An arginine flanked by two phenylalanines juts from a helix of the bacterial large ribosomal subunit protein uL29, the target here. The binder is an antibody Fv whose residues are always marked heavy or light; unmarked residues belong to the target. Numbering runs sequentially along each chain. All structures and binding effects below are predicted, and none has been measured.

Target sequence: MKTKEMRDMTNAELDQRLAELKGELFNLRFQLATGQLENPLRIRNVRKDIARAKTIIRENELKQARA

Starting design: VH: EVQLVQSGAEVKKPGESLKISCKGSGYTFTKYPLGWVRQMPGKGLEWMGDIIAKFSFPTYSEKFKVQVTISADKSISTAYLQWSSLKASDTAMYYCARTAYSKGSGPVFYIDYWGQGTLVTVSS VL: DIVMTQTPLSLSVTPGQPASISCRSSQSLLDSDGNNRLHWYLQKPGQSPQLLIYKASTRASGVPDRFSGSGSGTDFTLKISRVEAEDVGVYYCSQLYELPFTFGQGTKVEIK

Computed backbone of the complex, before any changes:
């Protein structure tokens, strides 16, 4: 679901989303370390979304280079 | 008092494995991410990654994620940095570093305490 | 990754004279709460780095008031109003705005 939605975004939109995800990751790591967050599941999901966004950005760059 | 005490200097050959340690004391070890910072001879500081010991949850700089493993044993308040196969380019000083936060509106992280460093020398 | 660029990379100062070090980031370090997530460290010869200034302008405990930090967003400055012999070392700016954390190249301060 989220991967499909990301593939419909421009690289500019993906860059903005990536910045948001990185900020969320930073805050979640603070919450995990201080005990405000009970488990790392959300952090793992955010890391997966970051990796997906980076992959799609790279794929779009390769498509653009071929065109 | 917060202290980060690292294992002693190492002299190794290429291809050997190595595990260096950082023991934290004077604070709740599981409450603060503990990071590793590399300083190559005559060079600047590079953040390699860190670990949240409570969950054995490491995070790596992309540059280092396939080169090293970061782990911790929270029962003895100790973090580890390890290589399965050292290269001459791994010759450096390695610091462990505690990440703290400032209180206030939003959290602001900063490194507040550093270990004494572990010199790793890898030569033929 | 956020690139941190320091200028100058080396600084030779007559004792008692001021020194100024610039740090520029490739992205704004100002967060939504108005905090600059930029920090300064000093590594004295043969020592581990130590925190000097955090949040761009707040001196760490025990740091003399001759050290001051300023700037916001992408441009930051560390000033030493009168350099003393004990201030010799390499100064690093660092961002802890996003992972991976990154450092400037360092500015070596020497006494001439």
């Amino acid at each position: 679901m989220k991967t499909k939605e990301m593939r419909d975004m421009t690289n500019a939109e993906l860059d903005q989303r990536l910045a948001e995800l990185k900020g969320e990751l930073f805050n979640l790591r603070f919450q995990l370390a201080t005990g405000q967050l009970e488990n790392p599941l959300r952090i793992r999901n955010v890391r997966k979304d970051i990796a997906r966004a980076k992959t799609i950005i790279r794929e779009n760059e390769l498509k653009q280079a071929r065109a | 008092e917060v202290q980060l005490v690292q294992s002693g200097a190492e002299v190794k050959k290429p291809g050997e494995s190595l595990k260096i340690s950082c023991k934290g004391s004077g604070y709740t070890f599981t409450k603060y991410p503990l990071g590793w910072v590399r300083q190559m001879p005559g060079k600047g500081l590079e953040w390699m990654g860190d670990i949240i010991a409570k969950f054995s949850f490491p995070t790596y700089s992309e540059k280092f994620k396939v080169q090293v493993t970061i782990s911790a044993d929270k029962s003895i308040s100790t973090a580890y940095l390890q290589w399965s196969s050292l290269k001459a380019s791994d010759t450096a000083m390695y610091y462990c570093a505690r990440t703290a936060y400032s209180k206030g509106s939003g959290p602001v992280f900063y490194i507040d305490y550093w270990g004494q460093g572990t010199l790793v020398t890898v030569s033929s | 990754d956020i690139v941190m660029t320091q200028t100058p990379l080396s600084l030779s100062v007559t004792p008692g004279q001021p020194a100024s070090i610039s740090c520029r980031s490739s992205q704004s370090l100002l967060d939504s709460d108005g905090n600059n997530r930029l920090h300064w460290y000093l590594q004295k010869p043969g020592q581990s780095p130590q925190l000097l200034i955090y949040k761009a302008s707040t001196r760490a405990s025990g740091v003399p008031d001759r050290f001051s930090g300023s700037g916001s967003g992408t441009d930051f400055t560390l000033k030493i109003s009168r350099v003393e012999a004990e201030d010799v070392g390499v100064y690093y700016c660092s961002q802890l705005y996003e992972l991976p954390f990154t450092f400037g190249q360092g500015t070596k301060v020497e006494i001439k």

At the start, heavy Asp50 forms a salt bridge with that arginine, Arg29. The third heavy loop covers Phe26 and Phe30, while the second reaches from Leu32 across Pro40 to Arg47. Each round edits the running best.

How does light F101Y rate for affinity: positive, negative or null? Strongly positive, by prediction. In the third light loop, the phenylalanine rests against Phe26, whereas the tyrosine only grazes Arg29. Meanwhile heavy Pro107 gains Phe26, and heavy Phe109 gains Arg29 and Ala33, so the added hydroxyl may act indirectly by reseating the third heavy loop. The edit is carried forward.

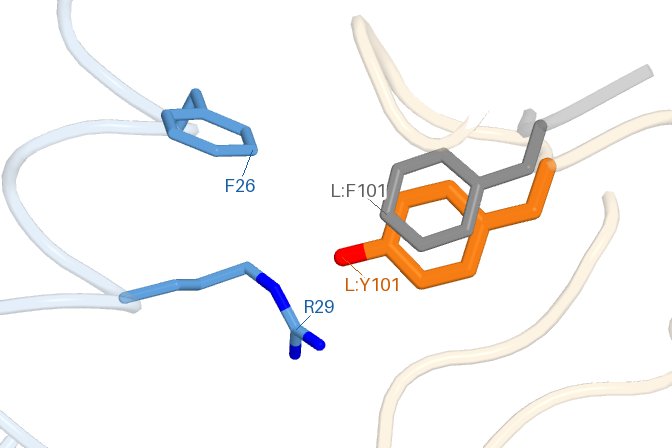
Light F101Y beside Phe26 and Arg29, with the old side chain gray, the new one orange and target residues blue. Here and below, any dashes link polar atoms that lie close in one sampled model; some don't hold up in repeat predictions, and the text doesn't count them.

Do heavy K103Y and P107I render the binder less effective? Yes, it is predicted to be less effective. Heavy Lys103 has no stable partner, while its replacement reaches Phe30. The isoleucine keeps the proline's contacts with Phe26 and Phe30. Heavy Ile52 gains Ala33, but heavy Phe109 loses Arg29 and Ala33, suggesting that the added bulk displaces a useful neighbor. Neither edit stays.

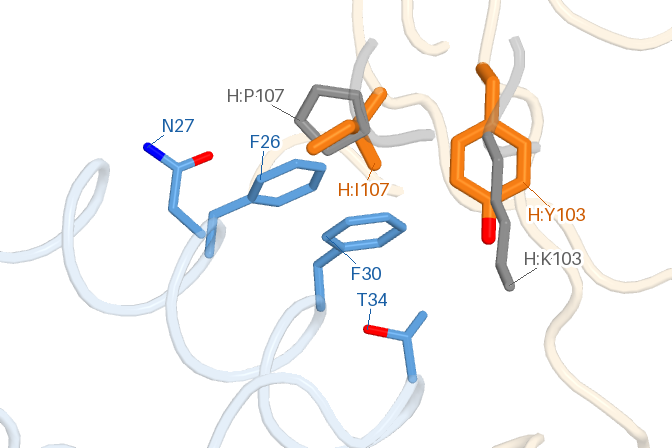
Heavy K103Y and P107I with Phe26, Asn27, Phe30 and Thr34.

Do heavy F57L and P107I leave affinity intact? No, predicted affinity drops sharply. Heavy Phe57 spans Leu32, Pro40, Ile43, Arg44 and Arg47, and heavy Pro107 lies against Phe26 and Phe30. The variant cannot be placed reliably on the target, so its contacts are unknown and the blame cannot be divided. Both edits are dropped.

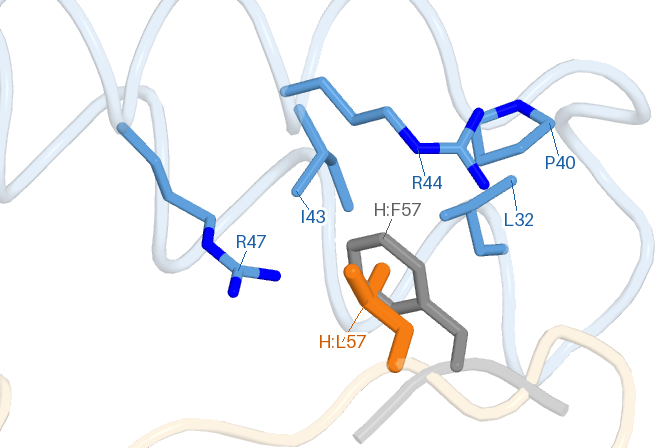
Heavy F57L with Leu32, Pro40, Ile43, Arg44 and Arg47.

Would a variant with heavy D50T and Y101P bind better or worse than the running best? Far worse, as modelled. Threonine lacks the charge that pairs heavy Asp50 with Arg29, and proline lacks the aromatic ring that heavy Tyr101 lays over Phe30 and Thr34. Either loss could matter, but no trustworthy complex emerges to show which. The running best stands.

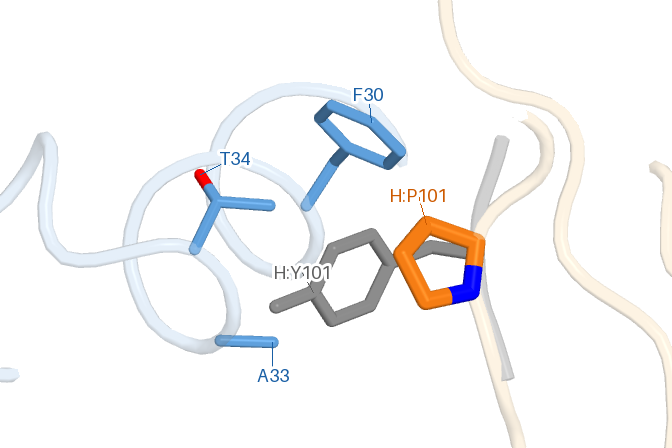
Heavy Y101P, laid onto the earlier design's pose, with Phe30, Ala33 and Thr34.

Is the variant with heavy K31N and P33F a stronger or weaker binder than the running best? Much stronger, the prediction says. Both edits sit in the first heavy loop. Heavy position 31 only brushes Ala33, before and after. Heavy Phe33 keeps the proline's contact with Ala33 and extends to Arg29, while heavy Tyr101 gains Ala33 and heavy Phe57 leaves Leu32. Aromatic rings suit arginine's flat, charged end, which may explain the gain, though this round isolates neither edit. Both are carried forward.

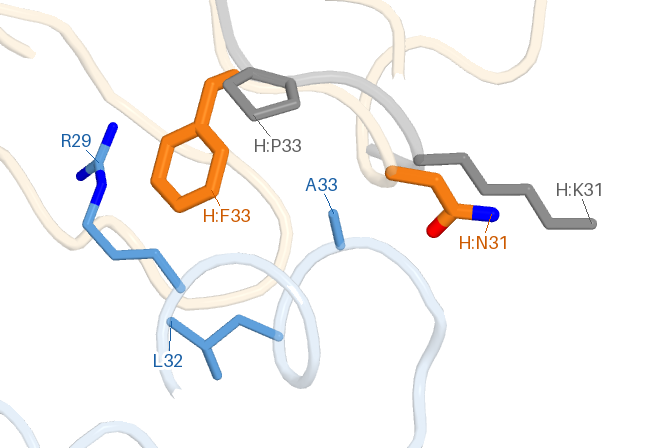
Heavy K31N and P33F with Arg29, Leu32 and Ala33.

How do heavy I52V and F55G rate for affinity? Strongly negative, by prediction. Valine still meets Leu32, but glycine gives up the ring's hold on Leu32, Glu38, Asn39 and Pro40. Heavy Phe57 also loses Ile43 and Arg44, so glycine's flexibility may unsettle the second heavy loop more widely. The pair is discarded.

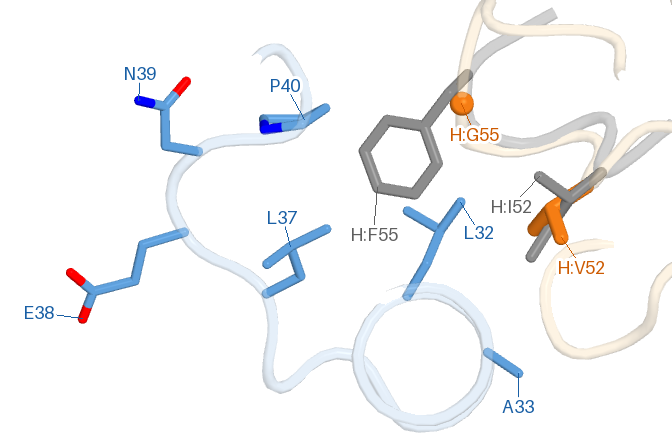
Heavy I52V and F55G with Leu32, Ala33, Leu37, Glu38, Asn39 and Pro40.

Do heavy F33L and light L96K render the binder less effective? Yes, far less effective, as computed. The first removes the ring from Arg29 and Ala33; the second puts a charge where leucine skims the hydrophobic Phe26. Both are plausible costs, but the variant has no dependable bound structure to inspect. Neither is kept.

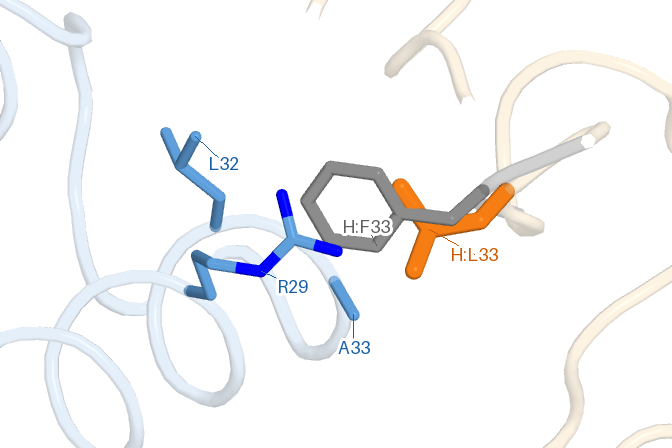
Heavy F33L, laid onto the earlier design's pose, with Arg29, Leu32 and Ala33.

Do heavy F55N and F57L leave affinity intact? Yes, predicted affinity is about the same. The original rings cover Leu32, Glu38 through Pro40, Ile43 and Arg44; now the asparagine just grazes Leu32 and the leucine has no lasting contact. Ala33 passes from heavy Phe33 to heavy Ile52. Heavy Lys54 settles against Leu32 and hydrogen bonds to its backbone, perhaps offsetting the lost packing. The running best is unchanged.

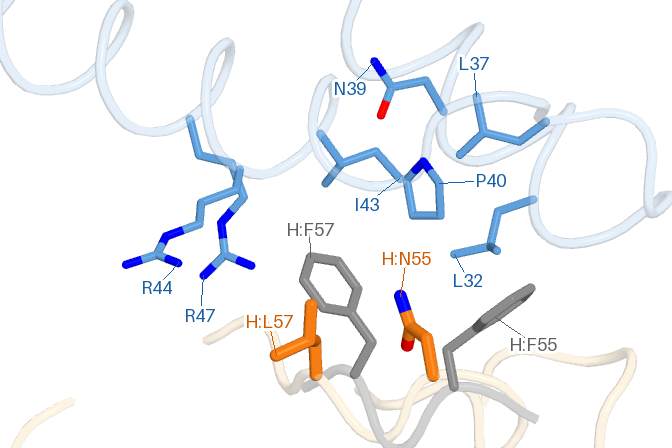
Heavy F55N and F57L with Leu32, Leu37, Asn39, Pro40, Ile43, Arg44 and Arg47.

Would a variant with heavy F33V and light L99Y bind better or worse than the running best? It is expected to bind far worse. Both original side chains press against Arg29, and heavy Phe33 also meets Ala33. Shrinking one while enlarging the other may spoil the fit around the arginine, although the variant's placement is too uncertain to tell. The edits are set aside.

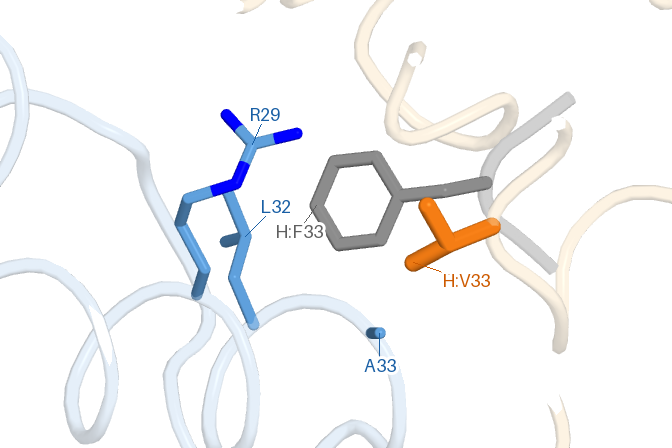
Heavy F33V with Arg29, Leu32 and Ala33.

Is the heavy F57E variant a stronger or weaker binder than the running best? Neither; it is predicted to be about on par. The ring lies on Pro40, Ile43 and Arg44, whereas glutamate stays against Arg44 and forms salt bridges with it and Arg47. Heavy Lys54 again engages Leu32, Ala33 again switches from heavy Phe33 to heavy Ile52, and heavy Phe55 loses Glu38 and Asn39. Charge pairing seems to trade evenly with packing, and the phenylalanine stays.

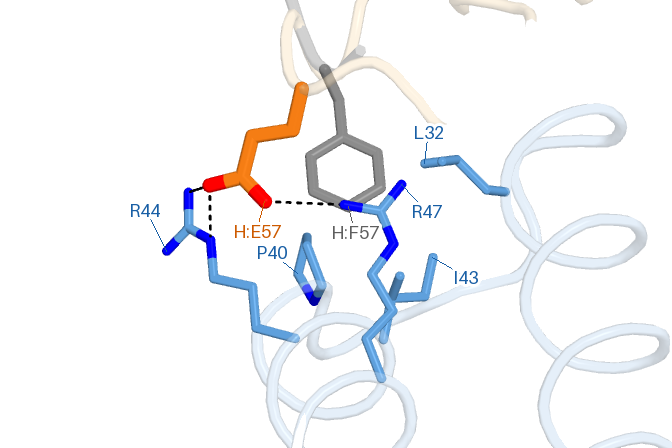
Heavy F57E with Leu32, Pro40, Ile43, Arg44 and Arg47.

How do heavy P58I and P107I rate for affinity? Strongly negative, as computed. Heavy position 58 goes from brushing Arg47 to a backbone hydrogen bond with it, but heavy position 107 loses Phe26, keeping Phe30, and heavy Phe55 comes off Glu38 through Pro40. New packing by heavy Phe57, light Arg37 and light Leu99 evidently fails to compensate. The prolines may help shape their loops, and both remain.

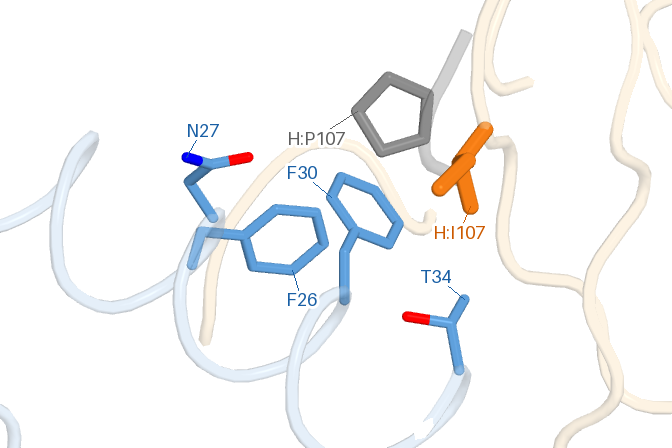
Heavy P107I with Phe26, Asn27, Phe30 and Thr34.

Does heavy D50G render the binder less effective? Yes, it is predicted to be far less effective. Glycine removes the carboxylate that pairs with Arg29, and no convincing binding arrangement remains. Because the edit comes alone, this round pins the loss on heavy position 50, probably through the salt bridge, though extra backbone freedom could contribute. The aspartate is retained.

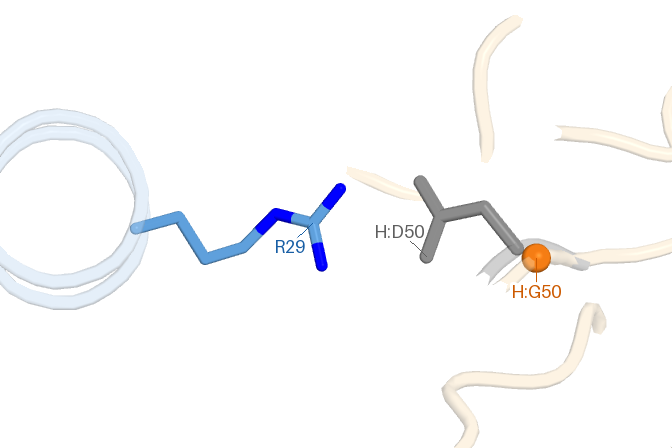
Heavy D50G, laid onto the earlier design's pose, with Arg29.

Do heavy S102T and P107I leave affinity intact? No, modelled affinity drops. Threonine grazes Phe30 just as serine does, and isoleucine meets Phe26 and Phe30 just as proline does. The contacts do not explain the decline, though losing proline's rigidity is one possibility. Neither edit is adopted.

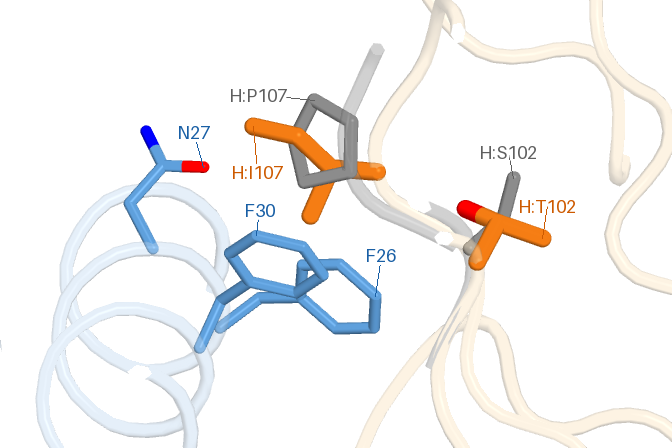
Heavy S102T and P107I with Phe26, Asn27 and Phe30.

Would a variant with heavy Y101M and F109W bind better or worse than the running best? Far worse, the prediction says. Methionine retains Phe30, Ala33 and Thr34; tryptophan retains Phe26, Arg29, Phe30 and Ala33; heavy Ile52 even gains Ala33. These contacts leave the loss unexplained, but a flexible chain or a larger ring may touch the same residues with a poorer fit. The running best holds.

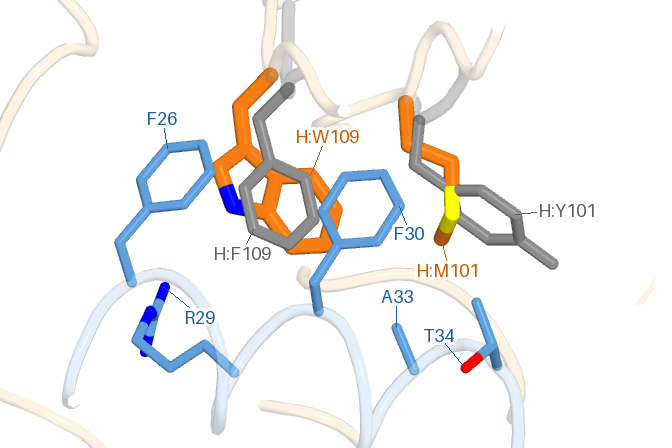
Heavy Y101M and F109W with Phe26, Arg29, Phe30, Ala33 and Thr34.

Is the variant with heavy P58Y and F109I stronger or weaker than the running best? It is expected to be a much weaker binder. Heavy Pro58 scarcely reaches Arg47, while heavy Phe109 spreads across Phe26, Arg29, Phe30 and Ala33. A branched isoleucine may be a poor substitute for that flat face, but with paired edits and no reliable complex, the cause stays open. Both are rejected.

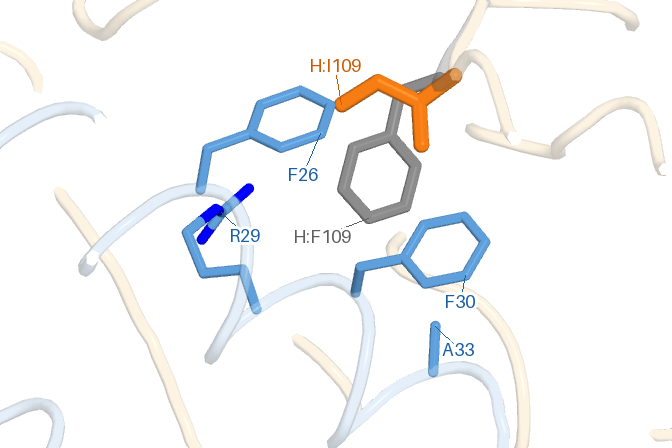
Heavy F109I, laid onto the earlier design's pose, with Phe26, Arg29, Phe30 and Ala33.

How do heavy F55Y and Y101V rate for affinity? Strongly negative, as modelled. Heavy Tyr55 keeps Leu32 and Pro40 and hydrogen bonds to the Leu37 backbone, but gives up Glu38 and Asn39. The short valine hardly reaches Phe30, Ala33 and Thr34, which heavy Tyr101 covers. Phe26 loses heavy Pro107 and gains light Tyr101, while light Arg37 shifts from Phe26 to Phe30. Thinner packing on this helix may outweigh the new bond. Neither edit survives.

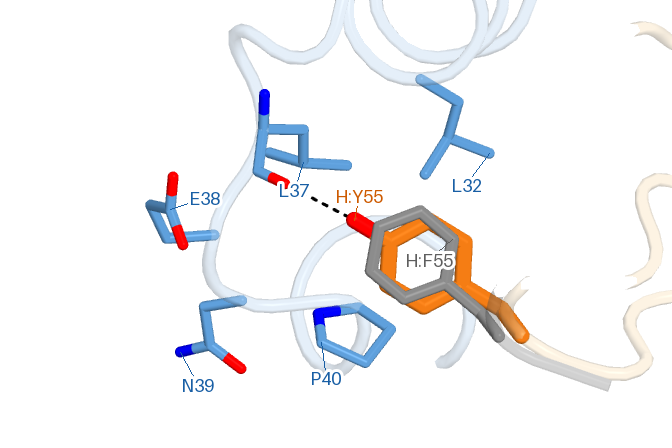
Heavy F55Y with Leu32, Leu37, Glu38, Asn39 and Pro40.

Do heavy T59E and F109V render the binder less effective? Yes, less effective, by prediction. Heavy Thr59 hydrogen bonds to Arg29; glutamate instead lies along Arg29 and Arg47, forming a salt bridge with the latter. Valine keeps Phe26 but loses the ring's reach to Arg29, Phe30 and Ala33. That loss probably exceeds any benefit from the bridge or from light Leu99 gaining Leu25. The edits are left behind.

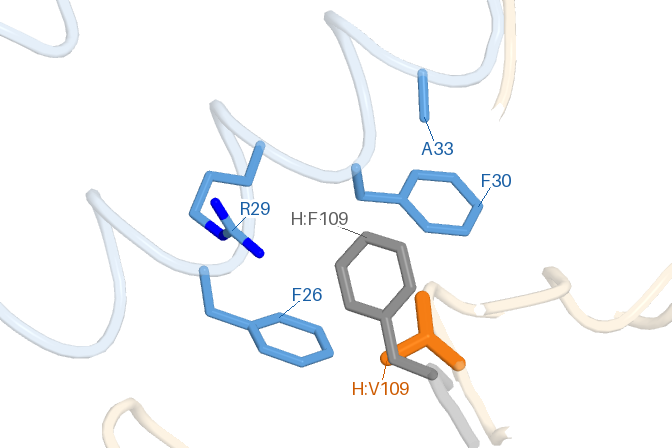
Heavy F109V with Phe26, Arg29, Phe30 and Ala33.

The overall best design carries light F101Y with heavy K31N and P33F, and it is predicted to bind far better than the start.

Final design: VH: EVQLVQSGAEVKKPGESLKISCKGSGYTFTNYFLGWVRQMPGKGLEWMGDIIAKFSFPTYSEKFKVQVTISADKSISTAYLQWSSLKASDTAMYYCARTAYSKGSGPVFYIDYWGQGTLVTVSS VL: DIVMTQTPLSLSVTPGQPASISCRSSQSLLDSDGNNRLHWYLQKPGQSPQLLIYKASTRASGVPDRFSGSGSGTDFTLKISRVEAEDVGVYYCSQLYELPYTFGQGTKVEIK

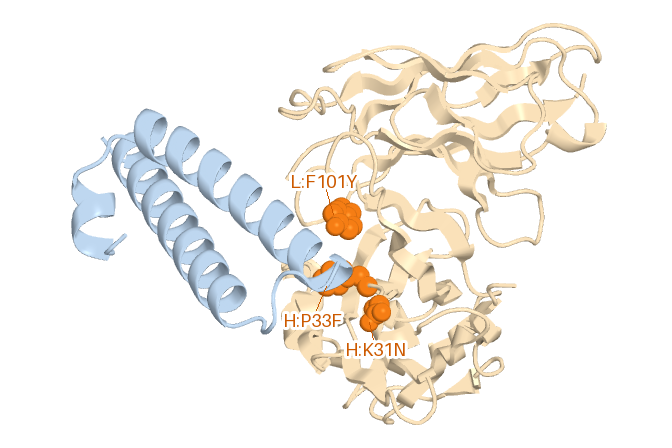
The whole final complex, with the target pale blue, the binder pale orange and side chains that differ from the start as orange spheres.

What does this target want from a binder? The predictions favor surrounding Arg29 with an acid at heavy position 50 and phenylalanines at heavy positions 33 and 109, alongside a hydrogen bond from heavy Thr59 and packing from light Leu99. For the neighboring surface of Phe26, Phe30, Ala33 and Thr34, they favor an aromatic heavy Tyr101 and a compact, rigid heavy Pro107. Tyrosine is preferred to phenylalanine at light position 101, apparently for its effect on nearby residues. Light Arg37 against Phe26 and a salt bridge from light Glu98 to Lys22 extend the modelled interface, though neither is tested.

The edge near Pro40, Arg44 and Arg47 appears more forgiving: glutamate at heavy position 57, or leucine there with asparagine at heavy position 55, leaves predicted binding about level. The predictions argue against removing heavy Asp50. Less certainly, since these edits come only in pairs, they also disfavor isoleucine at heavy position 107, glycine at heavy position 55, and replacing heavy Pro58 or the aromatic rings at heavy positions 33, 101 and 109.